Editing a minibinder against Mycoplasma RaiA

The target is the ribosome-associated translation inhibitor RaiA from Mycoplasma.

Target sequence: MEFVTVNYSLNQTYNVHKNVFTQIVDKVASNFKKELRITEEIQANVIKGGEDIEFIIEIAIDKTGDASKIILDFSKAIEERVVDIINSKPSNIQIKLTRRF

Starting binder sequence: MELEIEFKENQSNPKLAKLARKGIELANQALSSEDKDKKKKLAKQLIEIFKEVKKGEKPDDKEYKDVIEFLKRLIRILRFLYPEFGEFIEEVFQ

Structure prediction before any mutation:
């Protein structure tokens, strides 16, 4: 399934391709460029029959960074952007920290 | 890889539906274009669509409010992805 379906009125909808969400995560990560780097292809999976999105994101964090704070801020930024698009929070943002740099 | 927003829906108000469809077309062209100048031009056109819808809005007209909120979402997405849209978004969200 490639699109999240968003209702914007009783009789009108639009679809958002999952690749819009991967671009959003890339853009958010660029705002954290000194703190984290994405290390694998971003997984943005359409779920609940097209009503929701979930993310699986692998990152490396700066060796001097506070991993807990950086991950929280990053996931919150992603959440805010997704709410802007589909007017709901993604049900799952899984962030995997695999290394430091 | 460029992304598309696909619009599907009814025709309860043909003028509004046409404006919403045009907004989607402009957003999709902006999402698929690699040319910053073309993106700026498309952003201006999208803002003009928003202004045209806003101009026709009447109190308690739910369909106009829904299309306005939809266009705000499109513009918000584009501003987030392409910072050169920033100056236009202030007109929309004030």
């Amino acid at each position: 399934m490639e699109f999240v379906t968003v209702n914007y009125s009783l009789n009108q909808t639009y679809n958002v391709h999952k690749n819009v969400f991967t671009q959003i995560v890339d853009k958010v990560a660029s705002n954290f460029k000194k703190e984290l780097r994405i290390t694998e292809e971003i997984q943005a999976n359409v779920i609940k029959g097209g009503e929701d999105i979930e993310f699986i994101i692998e990152i490396a964090i700066d060796k001097t960074g506070d991993a807990s704070k950086i991950i929280l801020d990053f996931s919150k930024a992603i959440e805010e952007r997704v709410v802007d698009i589909i007017n709901s929070k993604p049900s799952n943002i899984q962030i995997k920290l695999t290394r430091r740099f | 890889m460029e992304l598309e927003i696909e619009f599907k829906e009814n025709q309860s108000n043909p003028k509004l539906a046409k404006l919403a469809r045009k907004g989607i077309e402009l957003a999709n062209q902006a999402l698929s274009s690699e040319d910053k100048d073309k993106k700026k031009k498309l952003a201006k056109q999208l803002i003009e669509i928003f202004k045209e819808v806003k101009k026709g809005e009447k109190p308690d007209d739910k369909e106009y409010k829904d299309v306005i909120e939809f266009l705000k979402r499109l513009i918000r997405i584009l501003r987030f992805l392409y910072p050169e849209f920033g100056e236009f978004i202030e007109e929309v969200f004030q």

Nothing here is measured in a laboratory: every structure and every outcome is a computed prediction.

Against the starting design, which serves as the template until a variant improves on it, E2K loses on predicted affinity. Binder Glu2 lies in a loop and has no steady contact with the target, and the lysine variant cannot be placed reliably. The contacts do not explain the loss.

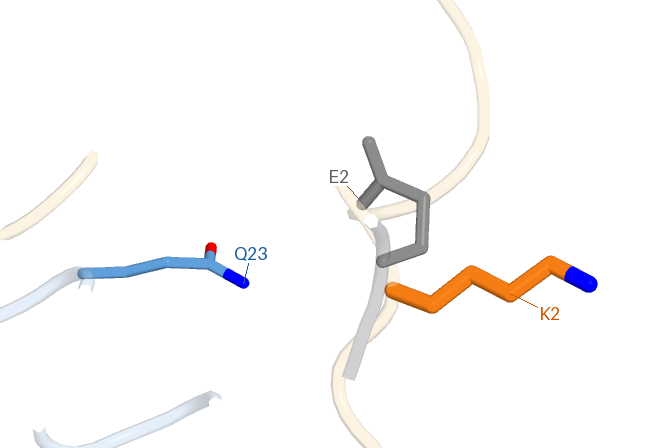
E2K near target Gln23, with the old side chain in gray, the new one in orange and the target in blue. Throughout, dashed lines are the polar contacts of just the one model drawn; the text counts only contacts that most of the models share.

The modelled interface for F7V+K8L is likely worse than that of the template. Phe7, on the binder's first strand, rests against target Tyr8, and neighbouring binder Lys8 makes a backbone hydrogen bond with target Thr13. The variant has no dependable pose. Valine may be too short to replace the ring, although either edit could be responsible.

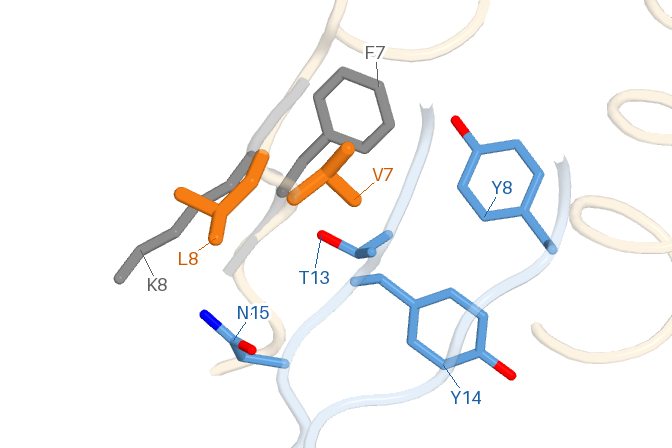
F7V+K8L with target Tyr8, Thr13, Tyr14 and Asn15.

For E4Y+F70H+Y82E+P83R, the prediction is likely worse binding. In the template, binder Glu4 pairs its backbone with target His17, and Phe70, on the binder's third helix, packs against target Tyr8 and Tyr14. Binder Tyr82 and Pro83 only graze the target. The more polar histidine may weaken the aromatic packing, but the variant's placement is too uncertain to tell.

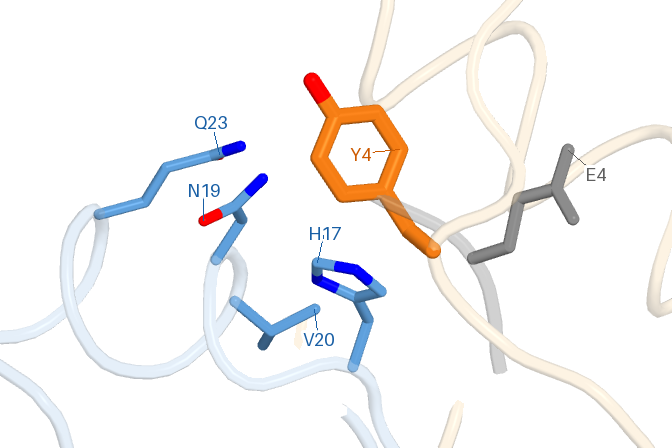
E4Y with target His17, Asn19, Val20 and Gln23.

In the presence of I77L, predicted binding appears greatly enhanced. On the third helix, binder Ile77 packs only against target Ile85, whereas Leu77 also reaches target Val20 and Ile24. Leucine branches farther from the backbone, which probably suits the shape of this hydrophobic patch. The binder's first strand also shifts register, changing its backbone partners by two residues: binder Glu2 replaces Glu4 opposite target His17, and binder Glu4 replaces Glu6 opposite target Asn15. This variant becomes the template.

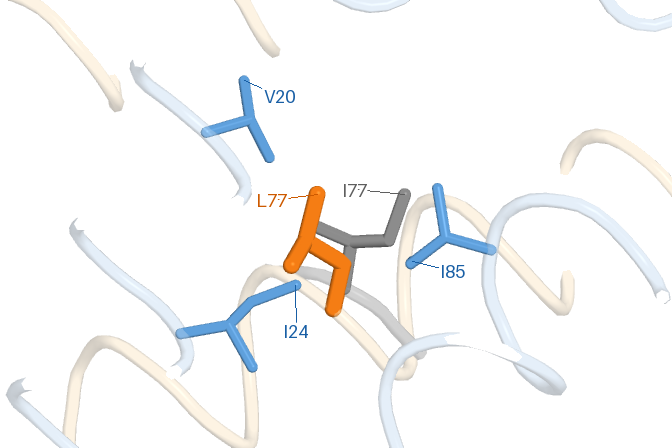
I77L with target Val20, Ile24 and Ile85.

Against the template, F7Y+L77W+F80P+L81E loses heavily on predicted affinity. Binder Phe7 now lies against target Gln12, while binder Leu77, Phe80 and Leu81 cover the target's helices around Ile24. No credible complex emerges after the edits. Tryptophan may crowd the patch, proline may break the helix, and glutamate brings charge to a largely nonpolar surface, but these effects cannot be separated.

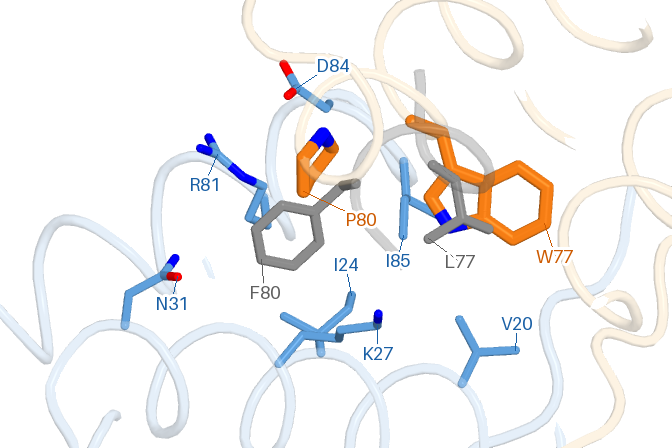
L77W+F80P with target residues including Val20, Ile24, Lys27, Arg81 and Ile85.

The computed interface for E9S+N10K+S12I+E63D is likely better than that of the template. Binder Glu63, on the third helix, only brushes target Asn11 and Gln12; Asp63 hydrogen bonds to both, the Gln12 bond involving backbone. In the binder's loop, Ser9 and Ile12 gain faint contacts with the same pair, and Lys10 makes none that lasts. The shorter aspartate plausibly positions its carboxylate better, though it is not tested alone. All four edits are carried forward.

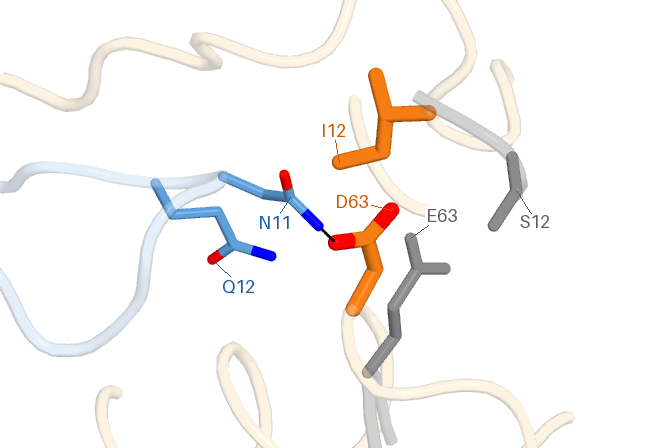
S12I+E63D with target Asn11 and Gln12.

In short, L3A+K18E is expected to bind less well. Binder Leu3, on the first strand, packs against target Val16, whereas Ala3 just reaches target His17, and the strand slips back to its starting register. Position 18, on the binder's first helix, has no steady target contact with either side chain. This variant alone cannot show which edit causes the loss.

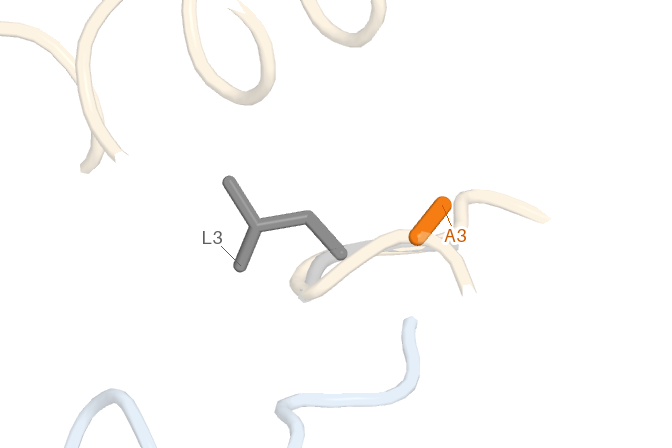
L3A, with the old binder laid onto the new pose and no target residue close enough to draw.

With E4K+L74I, modelled binding appears enhanced. On the binder's strand, Lys4 keeps the packing against target Phe3 and the backbone pairing with target Asn15, but gives up the glutamate's additional hydrogen bond to Asn15. Binder position 74, on the third helix, engages the target neither before nor after, and binder Lys8 stops packing against target Thr13. These contacts do not account for the gain. Both edits join the template.

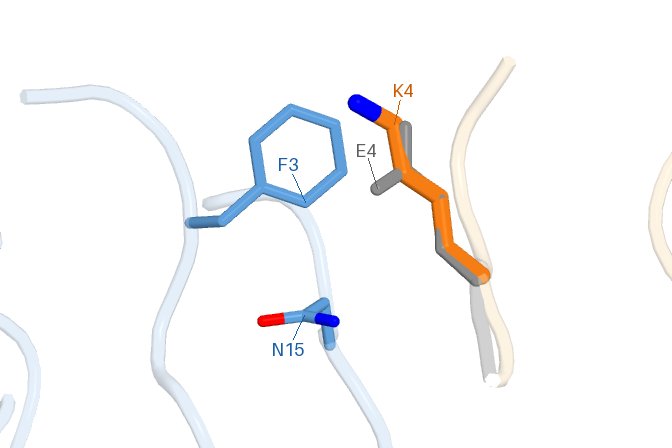
E4K with target Phe3 and Asn15.

Compared with the template, K39I loses on expected affinity. Neither side chain at this site on the binder's second helix holds a contact with the target. Elsewhere, binder Tyr82 loses its hydrogen bond to target Gln23, and binder Asp63 changes how it bonds to target Gln12. The effect is presumably indirect.

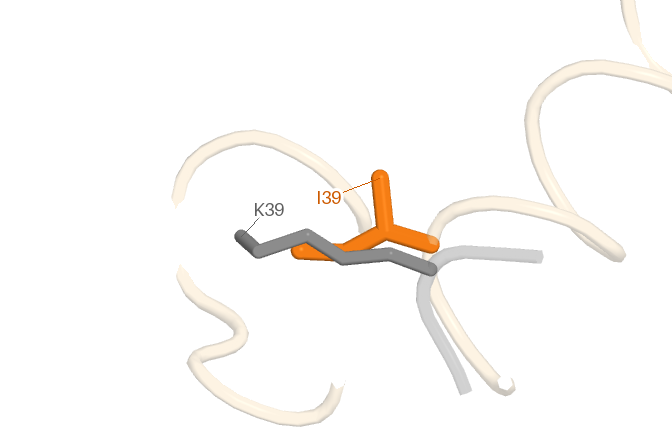
K39I, with no target residue close enough to draw.

The predicted interface for E69R+F70Y+R73P+F80L is likely far worse than that of the template. All four sites lie on the binder's third helix. Binder Arg73 hydrogen bonds to target Tyr8, Asn87 and the backbone of Asp84; Pro73 only leans on target Ile85 and may distort the helix. Binder Leu80 lacks the phenylalanine's contact with target Val28. Binder Tyr70 still meets target Tyr14, and binder position 69 stays out of contact. Proline is a plausible main cause, but it is not isolated.

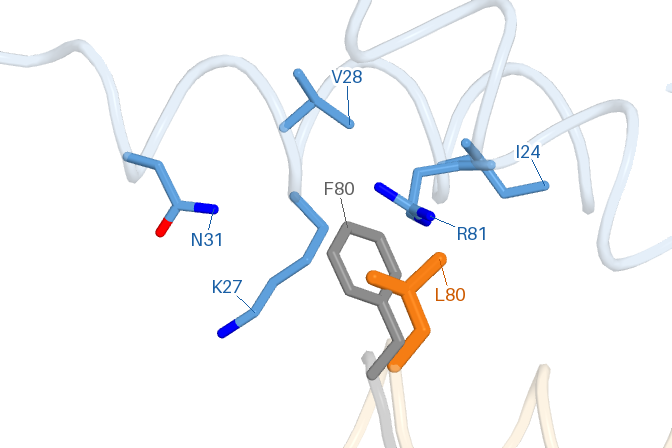
F80L with target Ile24, Lys27, Val28, Asn31 and Arg81.

For K8R+D63Y+L81S+Y82G, the prediction is likely much worse binding. In the template, binder Lys8 and Asp63 hold the target's loop around Asn11, binder Leu81 packs against target Gln23 and Lys27, and binder Tyr82 hydrogen bonds to that same Gln23. The variant finds no reliable placement. Removing the carboxylate at one end of the interface and two large side chains at the other may loosen both.

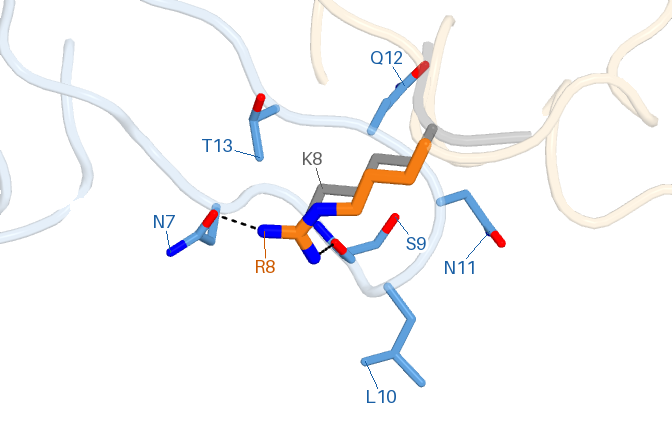
K8R with target Asn7, Ser9, Leu10, Asn11, Gln12 and Thr13.

In the presence of F7H+K8P+K62L+E69A, computed binding appears greatly diminished. Binder Phe7 packs against target Gln12, and binder Lys8 lies against target Leu10 and pairs with the backbone of Asn11. Their replacements make only glancing contacts, and strand pairing with target His17 also disappears. Proline has no amide hydrogen and restricts the backbone, so it probably fits poorly beside a paired strand. Binder positions 62 and 69 have little or no contact to lose.

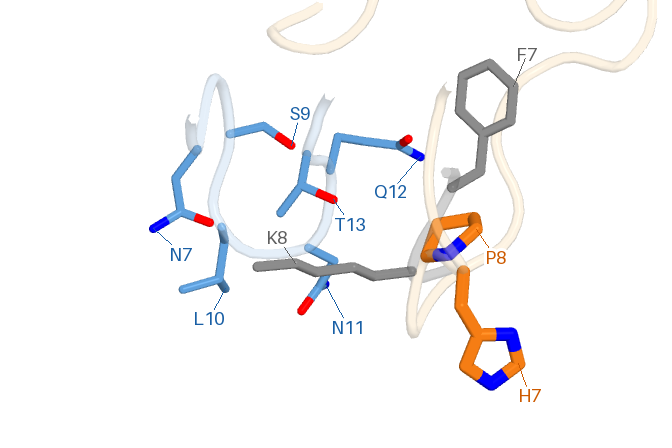
F7H+K8P with target residues including Leu10, Asn11, Gln12 and Thr13.

Against the template, L3A alone roughly ties on predicted affinity and is not kept. Binder Ala3 trades the leucine's contact with target Val16 for target Asn19 and Val20, and the strand returns to its starting register. Both arrangements therefore seem workable. This hints that K18E contributes to the earlier loss with L3A+K18E, although the template has since acquired E4K+L74I.

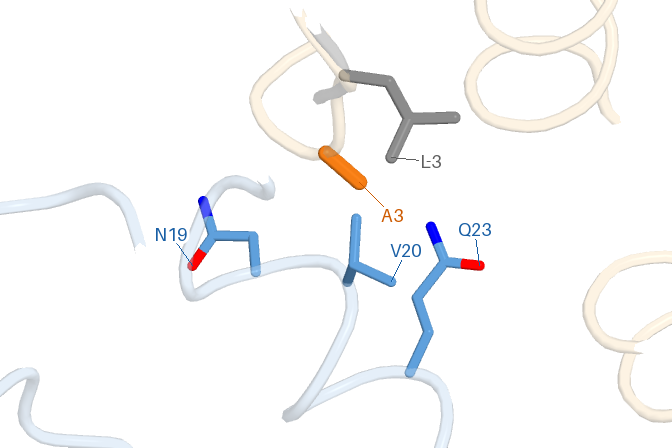
L3A with target Asn19, Val20 and Gln23, the old binder laid onto the new pose.

The modelled interface for E2L+F7T+D66R+F80D is likely far worse than that of the template. Binder Asp80 forms a salt bridge with target Arg81, but abandons target Ile24, Lys27 and Val28 and sits near the like charge of target Asp84. Binder Arg66 loses the aspartate's hydrogen bond to target Ser9, binder Thr7 only skims the surface, and binder Asp63 loses its hydrogen bonds. Binder Leu2 adds a contact with target Val20, but this and the salt bridge apparently cannot make up for the losses.

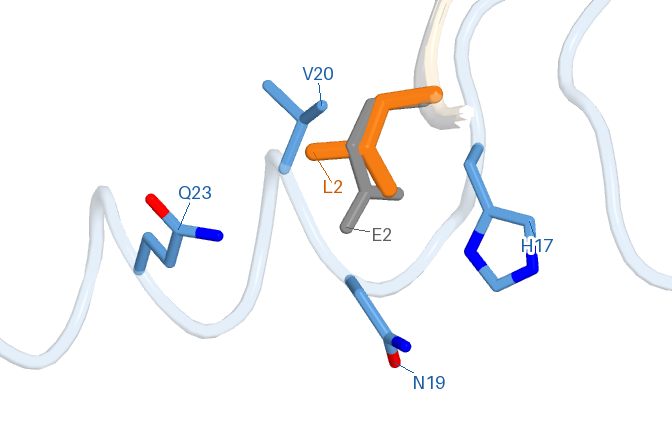
E2L with target His17, Asn19, Val20 and Gln23.

In brief, E2Q+E6M+F7L+L77F is predicted to bind much less well. In the template, binder Glu2, Glu6 and Phe7 meet target His17, Thr13 and Gln12, respectively, and binder Leu77 fills the hydrophobic patch. The variant yields no trustworthy pose. Phenylalanine, like tryptophan, may be too bulky at position 77, though both are tried only alongside other edits.

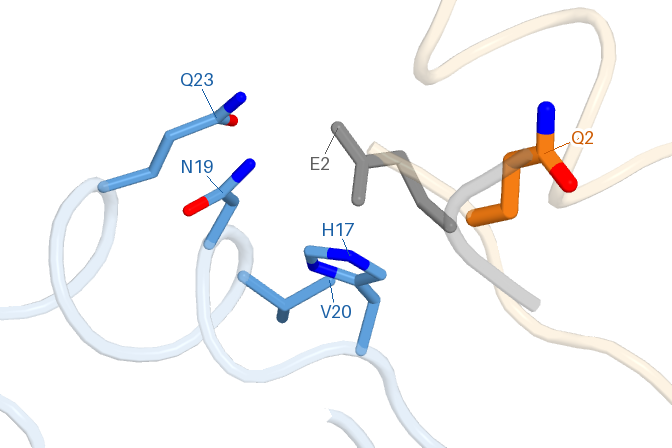
E2Q with target His17, Asn19, Val20 and Gln23.

With M1Q, predicted binding appears greatly diminished. The binder's terminal Met1 lightly touches target Phe3 and His17, whereas Gln1 holds no contact. The strand reverts to its starting register, separating binder Glu2 from target His17 and binder Leu3 from target Val16. Because L3A tolerates a similar shift, the contacts do not explain the size of this loss.

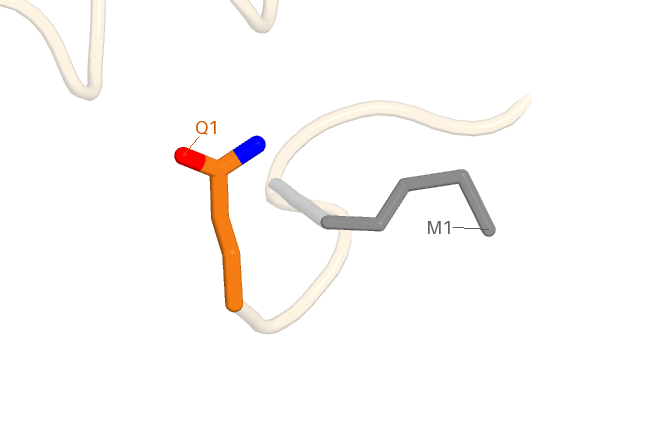
M1Q, with the old binder laid onto the new pose and no target residue close enough to draw.

The best design overall carries E4K+E9S+N10K+S12I+E63D+L74I+I77L. It is predicted to bind far better than the starting design, and its interface is modelled with confidence.

Final binder sequence: MELKIEFKSKQINPKLAKLARKGIELANQALSSEDKDKKKKLAKQLIEIFKEVKKGEKPDDKDYKDVIEFLKRIIRLLRFLYPEFGEFIEEVFQ

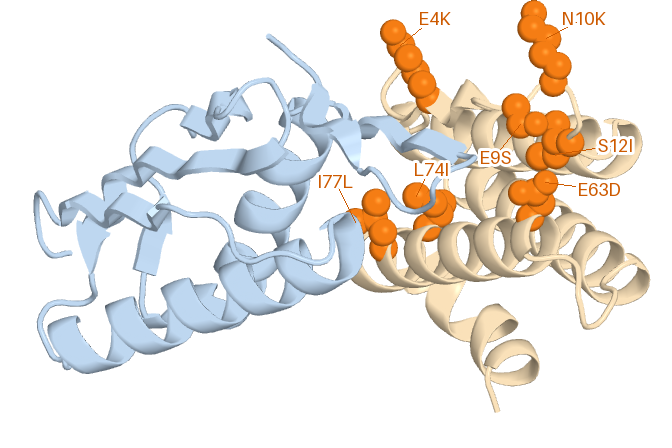
The whole final complex, with the target in pale blue, the binder in pale orange and side chains that differ from the start as orange spheres.

The predictions favor a binder that offers RaiA both a strand and a helix. Binder positions 2, 4, 6 and 8 pair through their backbones with target His17, Asn15, Thr13 and Asn11, while binder Ile5 and Phe7 pack against target Tyr14 and Gln12. On the helix, the clearest preference is leucine over isoleucine at position 77, facing target Val20, Ile24 and Ile85. The best design surrounds it with hydrophobic Phe80 and Leu81, and sets aromatic Phe70 against target Tyr14. The polar edges appear to suit hydrogen-bonding side chains: binder Asp63 for target Asn11 and Gln12, binder Asp66 for target Ser9, binder Arg73 for target Tyr8 and Asn87, and binder Tyr82 for target Gln23.

On the less certain evidence of combined edits, the predictions disfavor proline at binder positions 8, 73 and 80, aromatic rings at 77, acidic or small polar residues at 80 and 81, and replacement of Phe7. The single edits M1Q and K39I are also disfavored, as is E2K in the starting design, so a residue with little target contact is not necessarily free to change.